Side-chain replacements in a minibinder against a Xanthobacter head-tail adaptor protein

The target was a head-tail adaptor protein from Xanthobacter, or possibly one domain of it: MRDVAVRAGALLEKLTIERGEAATGAYRNQVTVWTPRFDIRAELLEDVREEEPTEAGSRITIKASFLIRYVADLKMTDRLIWGGERFNIVGLKVLGRRQAIQIDAKRIGP

The starting design was a helical minibinder of 76 residues: SLEALVEYVIRKAREKNFGAVEREIRRVAAAGDREALVRIADALTELEAEARSDKELHKGLDRIFDLLKDVLKRLQ

Predicted complex (target, then binder):
Amino acid sequence: MRDVAVRAGALLEKLTIERGEAATGAYRNQVTVWTPRFDIRAELLEDVREEEPTEAGSRITIKASFLIRYVADLKMTDRLIWGGERFNIVGLKVLGRRQAIQIDAKRIGP
Amino acid sequence: SLEALVEYVIRKAREKNFGAVEREIRRVAAAGDREALVRIADALTELEAEARSDKELHKGLDRIFDLLKDVLKRLQ
Repeated sequence: MRDVAVRAGALLEKLTIERGEAATGAYRNQVTVWTPRFDIRAELLEDVREEEPTEAGSRITIKASFLIRYVADLKMTDRLIWGGERFNIVGLKVLGRRQAIQIDAKRIGP
Repeated sequence: SLEALVEYVIRKAREKNFGAVEREIRRVAAAGDREALVRIADALTELEAEARSDKELHKGLDRIFDLLKDVLKRLQ
């Protein structure tokens, strides 16, 4: 496998990584409370709009891919904030020998 | 030297003197020195990662990285 190097000067986007924990909501229901864990700089690899089918028809979703330097504390169940918008992580790929992580993310509706 | 420039910029960022950081980035960009901008960006990224709990540093660097995005795009 070819080693993947983060390109010099490419890590200009800011991601805030949030982690969810179960909690009891105001109506004694279970909810997820999202807590910021850390910020990290990332290269934006791809930013595309896709039309997705829904039960009500279709909607436009935004998918983005990022490259970050390797961190050990990142999970598929985390989410990220980019540009003030929330994204679910839909893919994590560790590249090289723990040199980098590619994050594939999809904006949380509408 | 390039090393001295980067050390100066990092020192000013640690001091939360983001005005000085911005002025140096603009000066270097006006000189067309893309290599220096790339080195500054990498060094500031490392500084930000080292100081994960320093919210003032991270907030101040947001504007600096926005500037870096702009000037590097203009210089290719």

The site on the target comprised Ala8 and Gly9 in a helix, Leu11 and Leu12 in the following loop, and the charged strand residues Glu13, Lys14, Arg41 and Arg69. The binder faced it mainly with its third and fourth helices. Every structure and every effect on binding described here came from a computational prediction, and none was measured. A script chose the replacements, and each mutant was built on the running best and compared with it.

The first mutant combined Thr45→Ile in helix 3 of the binder with Asp62→Trp in helix 4. Thr45 had rested against the target's Leu11 and Arg41, while Asp62 had formed salt bridges with the target's Lys14 and Arg41. The pair ranked far worse than the starting design, which remained the running best. The mutant could not be placed reliably on the target, so there were no new contacts to read. Exchanging a carboxylate for a bulky indole beside basic side chains was a plausible cause, although the share due to isoleucine could not be separated.

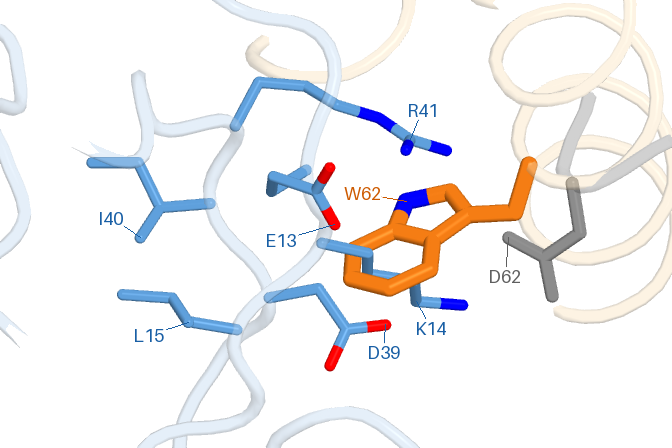
Asp62→Trp laid onto the earlier design's pose, with the old side chain in gray, the new one in orange and target residues, including Lys14 and Arg41, in blue. Only one of the repeated predictions is pictured each time, with dashes for its possible hydrogen bonds; the text goes by what most predictions agree on, which may be fewer bonds.

Asp62→Ser was then made alone, putting a small neutral side chain where the aspartate had paired with the target's Lys14 and Arg41. The modelled interaction got weaker, and the binder's position became uncertain. Serine was unlikely to clash with anything, which suggested that the missing charge was the trouble. A hydroxyl can accept a hydrogen bond, but it reaches less far than a carboxylate and cannot balance a lysine and an arginine.

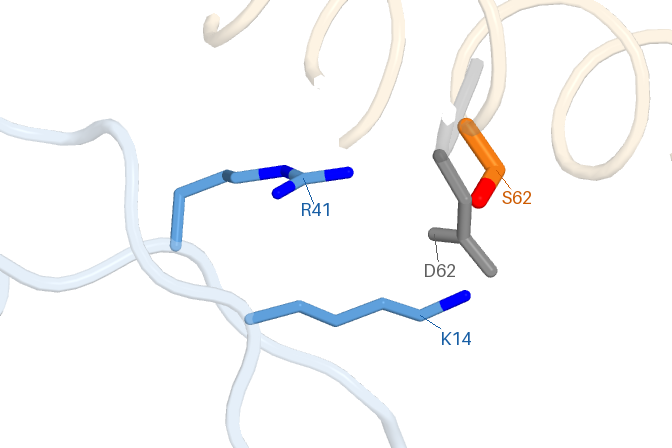
Asp62→Ser on the binder, with the target's Lys14 and Arg41.

Arg52→Tyr and Phe65→Tyr came together. Arg52, in the loop after helix 3, had touched the target's Phe38, and Phe65, in helix 4, had lain against the target's Leu12 and Arg41. This mutant was a poorer predicted binder than the running best. No dependable arrangement of the complex emerged. A tyrosine at 65 might have pushed a hydroxyl into a nonpolar contact without a hydrogen-bonding partner, but the loop replacement could also have been responsible.

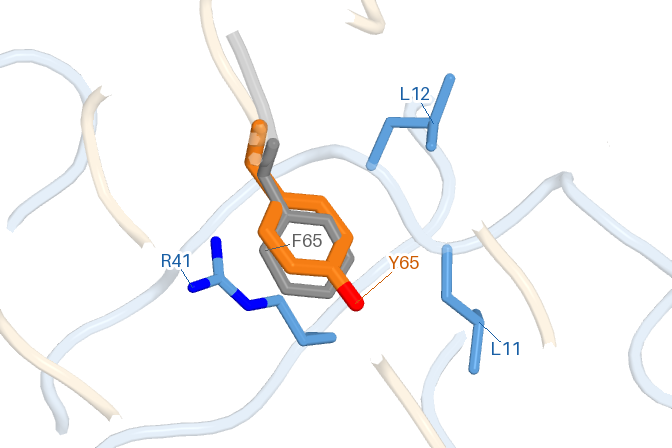
Phe65→Tyr on the binder, with the target's Leu11, Leu12 and Arg41.

In helix 1, the binder's Arg14 had made no persistent contact with the target, and the next replacement was Arg14→Lys. The ranking was essentially unchanged, and the replacement was not kept. Lysine likewise found no lasting partner on the target, so the exchange probably just preserved a positive charge away from the interface.

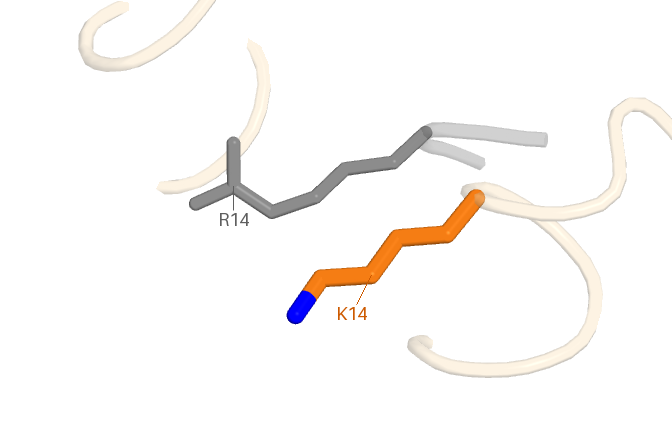
Arg14→Lys on the binder, with no target residue near enough to be drawn.

Glu48→Asp shortened an acidic side chain in helix 3 by one methylene group. The glutamate had lain along the target's Arg41 and formed a salt bridge with it. By the score, the mutant was inferior to the running best, and its placement was too doubtful to assign contacts. Because the charge was conserved, the result pointed to reach and geometry: aspartate may have been too short to meet the arginine in the same way. Its lower preference for helices could have added to the cost.

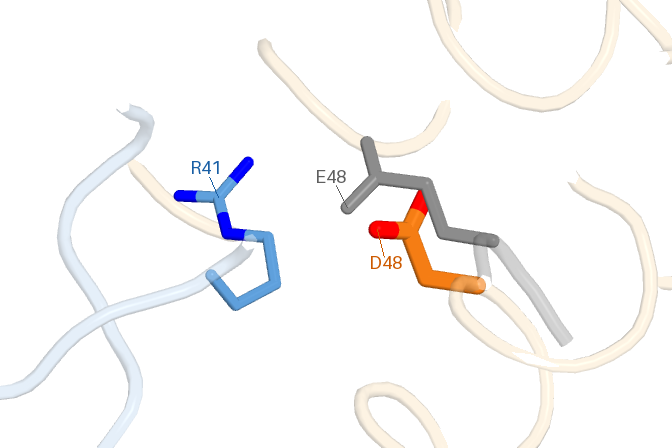
Glu48→Asp on the binder, with the target's Arg41.

Asn17→Asp introduced a negative charge in a binder loop, where the asparagine had not consistently touched the target. The mutant ranked about level with the running best and was not carried forward. The aspartate did not engage the target either, and its charge was presumably too remote to matter.

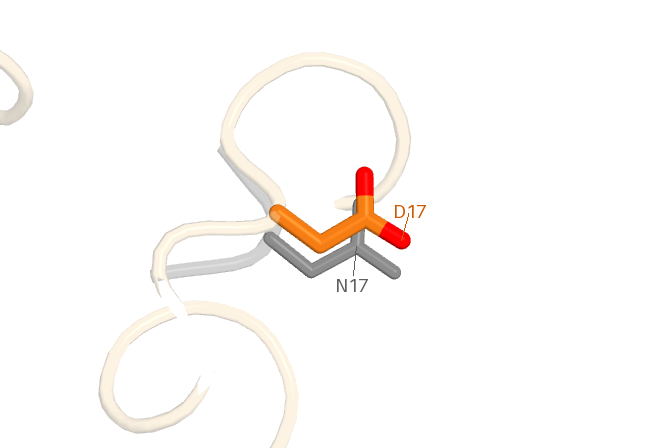
Asn17→Asp on the binder, with no target residue within drawing distance.

The next mutant carried Asp62→Tyr and Phe65→Trp, both in helix 4. Asp62 had bridged the target's Lys14 and Arg41, and Phe65 had covered parts of the target's Leu12 and Arg41. The modelled interaction became far weaker, with no trustworthy position for the binder. Loss of the acid at 62 again offered an explanation, as it had with tryptophan and serine. Enlarging side chains about a turn apart may also have crowded the interface, though the effect of Trp65 alone was unknown.

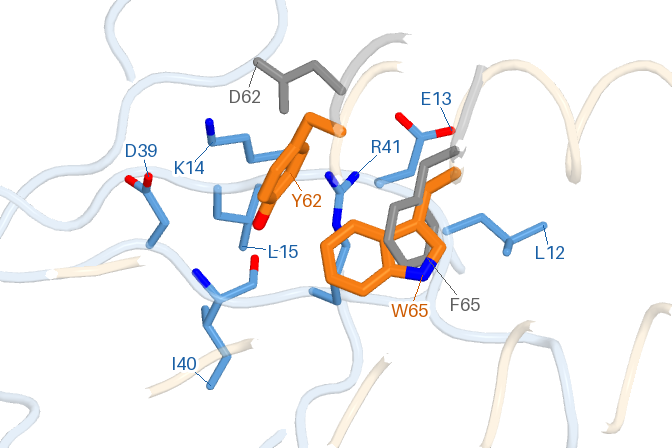
Asp62→Tyr and Phe65→Trp laid onto the earlier design's pose, with target residues including Leu12, Lys14 and Arg41.

Asp42→Lys and Glu48→Tyr were made together in helix 3. Asp42 had sat against the target's Ala8 and hydrogen-bonded to the backbone of its Gly9, while Glu48 had paired with its Arg41. The mutant ranked worse, leaving the starting design in place, and the prediction did not settle on a binding mode. Tyrosine could not have reproduced the salt bridge at 48, and both replacements made the binder more positive opposite a largely basic patch. Either effect might have contributed.

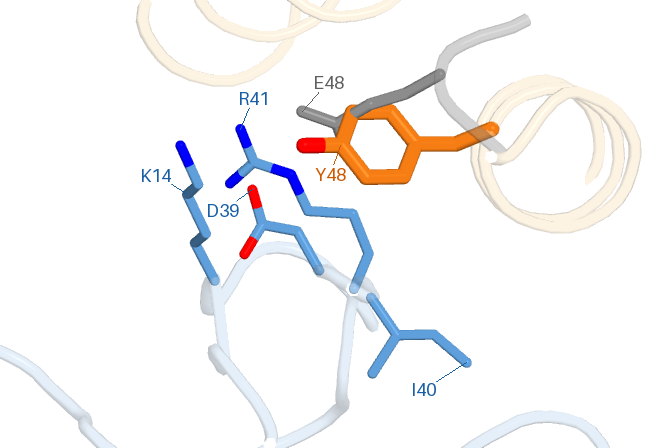
Glu48→Tyr on the binder, with the target's Lys14, Asp39, Ile40 and Arg41.

Thr45→Val was paired with Arg52→Glu. The threonine had contacted the target's Leu11 and Arg41, and the loop arginine had leaned on the target's Phe38. This mutant was a far better predicted binder and became the running best, so both replacements were carried forward. Val45 kept the threonine's neighbours, Glu52 made no regular contact with the target, and the binder's Lys69 now also packed against the target's Glu13, its salt-bridge partner.

Valine has nearly the shape of threonine, with a methyl in place of the hydroxyl, and may have better suited the leucine and the aliphatic stem of the arginine. Reversing the charge at 52 could have improved the general electrostatic match to the basic site even without direct contact. Neither replacement was tested alone, so the gain belonged to the pair.

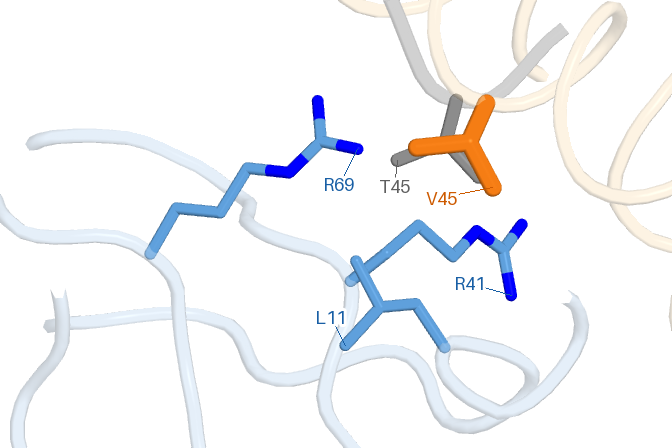
Thr45→Val on the binder, with the target's Leu11, Arg41 and Arg69.

On that background came Glu48→Gln and Lys69→Ala. Glu48 had been salt-bridged to the target's Arg41, and Lys69, in helix 4, had stretched across the target's Leu12 to pair with Glu13. The mutant was far inferior by the score, and its contacts could not be defined. Glutamine kept the length of glutamate without its charge, while alanine lacked both the charge and the long hydrocarbon chain of lysine. The likely cost was the loss of ion pairs from both interface helices, in unknown proportions.

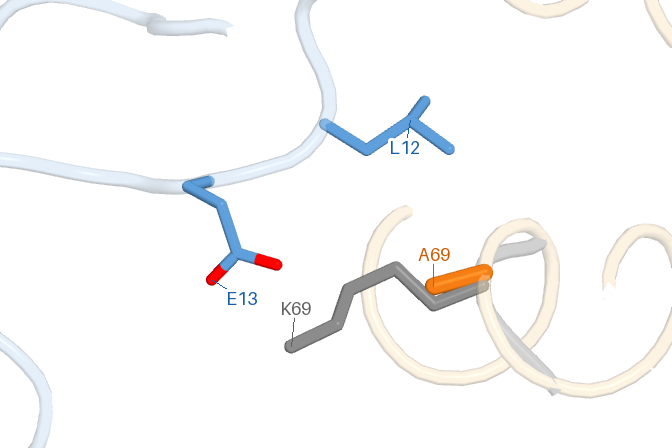
Lys69→Ala laid onto the earlier design's pose, with the target's Leu12 and Glu13.

The same binder positions were changed by Glu48→Trp and Lys69→Ser, again replacing the partners of the target's Arg41 and Glu13. This mutant ranked far worse than the running best and gave no credible docked structure. An indole can stack against an arginine, but any such benefit was apparently too small to offset the combined changes. As before, the missing salt bridges were the simplest explanation.

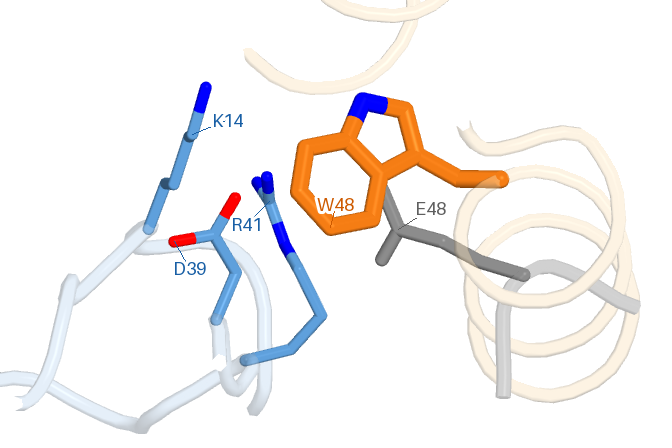
Glu48→Trp on the binder, with the target's Lys14, Asp39 and Arg41.

Glu46→Pro and Glu48→Arg both fell in helix 3, where Glu46 had formed a salt bridge with the target's Arg69 and Glu48 with the target's Arg41. The modelled interaction was far weaker than that of the running best, and the binder's orientation was unresolved. Proline lacks the backbone amide hydrogen that a helix uses and could have distorted this one, while arginine at 48 would have set like charges face to face. Their contributions could not be told apart.

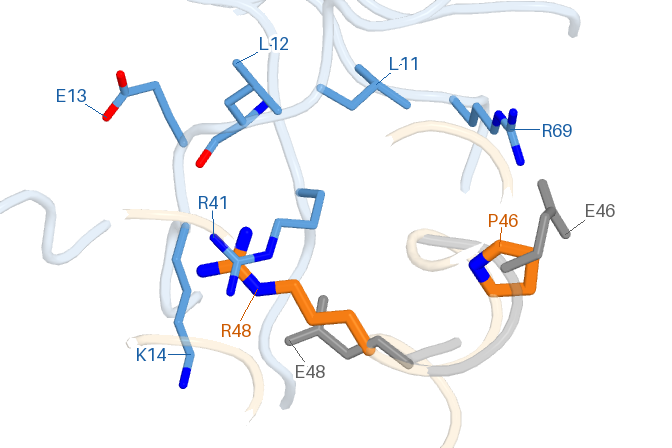
Glu46→Pro and Glu48→Arg laid onto the earlier design's pose, with target residues including Arg41 and Arg69.

Ala41→Met and Val45→Ser lay about a turn apart on that helix. The binder's Ala41 had only grazed the target's Gly9 and Leu12, whereas Val45 had sat against the target's Leu11 and Arg41. The result was a far poorer predicted binder with no well-defined place on the target. Methionine may have been too large for the gap near the glycine, and serine would have offered much less nonpolar surface than valine, but either could have dominated.

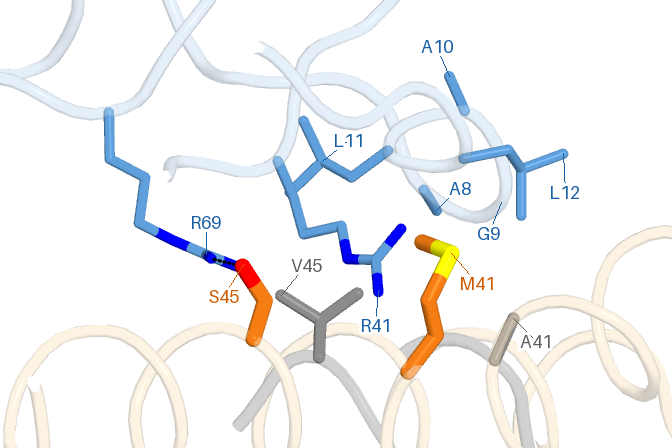
Ala41→Met and Val45→Ser on the binder, with target residues including Gly9, Leu11, Leu12 and Arg41.

Asp42→Ala was next combined with Val45→Leu. Asp42 had touched the target's Ala8 and bonded to the backbone of its Gly9, and Val45 had met its Leu11 and Arg41. The mutant ranked far worse, and the predicted complex was too uncertain to interpret. Leucine is hydrophobic like valine but longer and branched farther out, so it may have fitted poorly. Alanine also removed all side-chain polarity at 42, and the loss could not be assigned to one position.

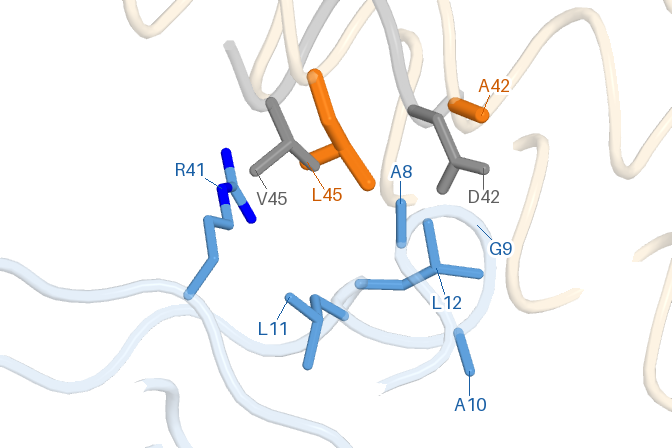
Asp42→Ala and Val45→Leu on the binder, with target residues including Ala8, Gly9, Leu11 and Arg41.

Asp42→Ser was made by itself, replacing the same aspartate beside the target's Ala8 and Gly9. The modelled interaction got stronger, and this mutant became the running best. Ser42 still touched Ala8, although the hydrogen bond to Gly9 was gone. Nearby, the binder's Ala41 now settled against the target's Gly9 and its Val45 reached the target's Ala8, while its Val38 lost contact with that alanine. A smaller, uncharged side chain seemed to let this stretch of helix 3 seat more snugly against the target's helix. The aspartate's hydrogen bond was evidently dispensable, which cast some suspicion on Leu45 in the preceding mutant without clearing Ala42.

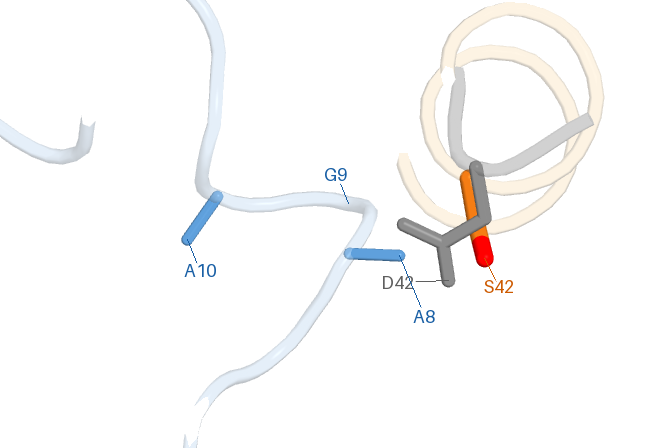
Asp42→Ser on the binder, with the target's Ala8, Gly9 and Ala10.

Leu61→Glu placed an acid in helix 4, where the leucine had only brushed the target's Arg41. The mutant was about equal to the running best by the score and was not retained. Glu61 had the same marginal contact and formed no salt bridge, suggesting that an extra acid near the arginine added little unless positioned to pair with it.

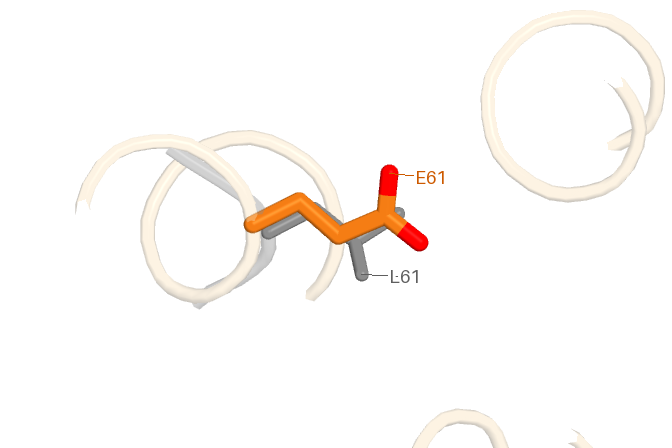
Leu61→Glu on the binder, with no target residue close enough to appear.

The best design overall carried Asp42→Ser, Thr45→Val and Arg52→Glu. It ranked far better than the starting design, and its interface was predicted with confidence. Its sequence was: SLEALVEYVIRKAREKNFGAVEREIRRVAAAGDREALVRIASALVELEAEAESDKELHKGLDRIFDLLKDVLKRLQ

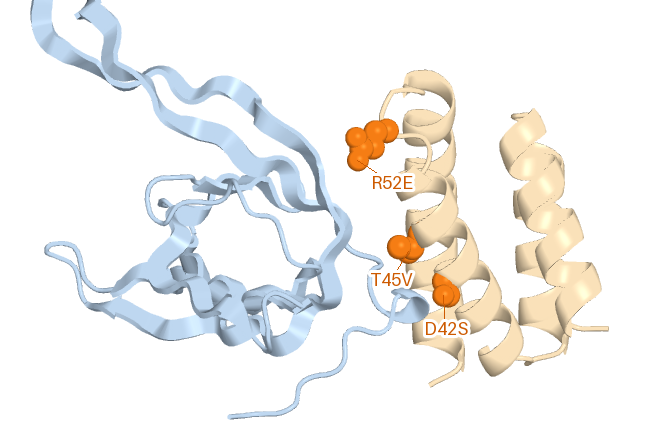
The whole final complex, with the target in pale blue, the binder in pale orange and the changed side chains Ser42, Val45 and Glu52 as orange spheres.

Taken together, the predictions favored a binder that matched the charges of the target's strands and fitted closely against its helix and loop. The binder's Glu48 paired with the target's Arg41, its Asp62 with the target's Lys14 and Arg41, its Glu46 with the target's Arg69, and its Lys69 with the target's Glu13. The evidence was clearest for a full-length glutamate at 48 and an acid at 62, since single replacements there ranked worse. The case for Glu46 and Lys69 rested on their contacts and on double mutants.

For packing, the favored binder had small residues at 41 and 42 against the target's Gly9 and Ala8, a compact nonpolar valine at 45 against Ala8 and Leu11, and phenylalanine at 65 against Leu12 and Arg41. Serine at 42 helped on its own, whereas valine at 45 was shown to help only together with glutamate at 52. The predictions argued against neutralizing, reversing or shortening the paired acids and, less directly, against bulkier side chains at the packing positions or a proline within helix 3.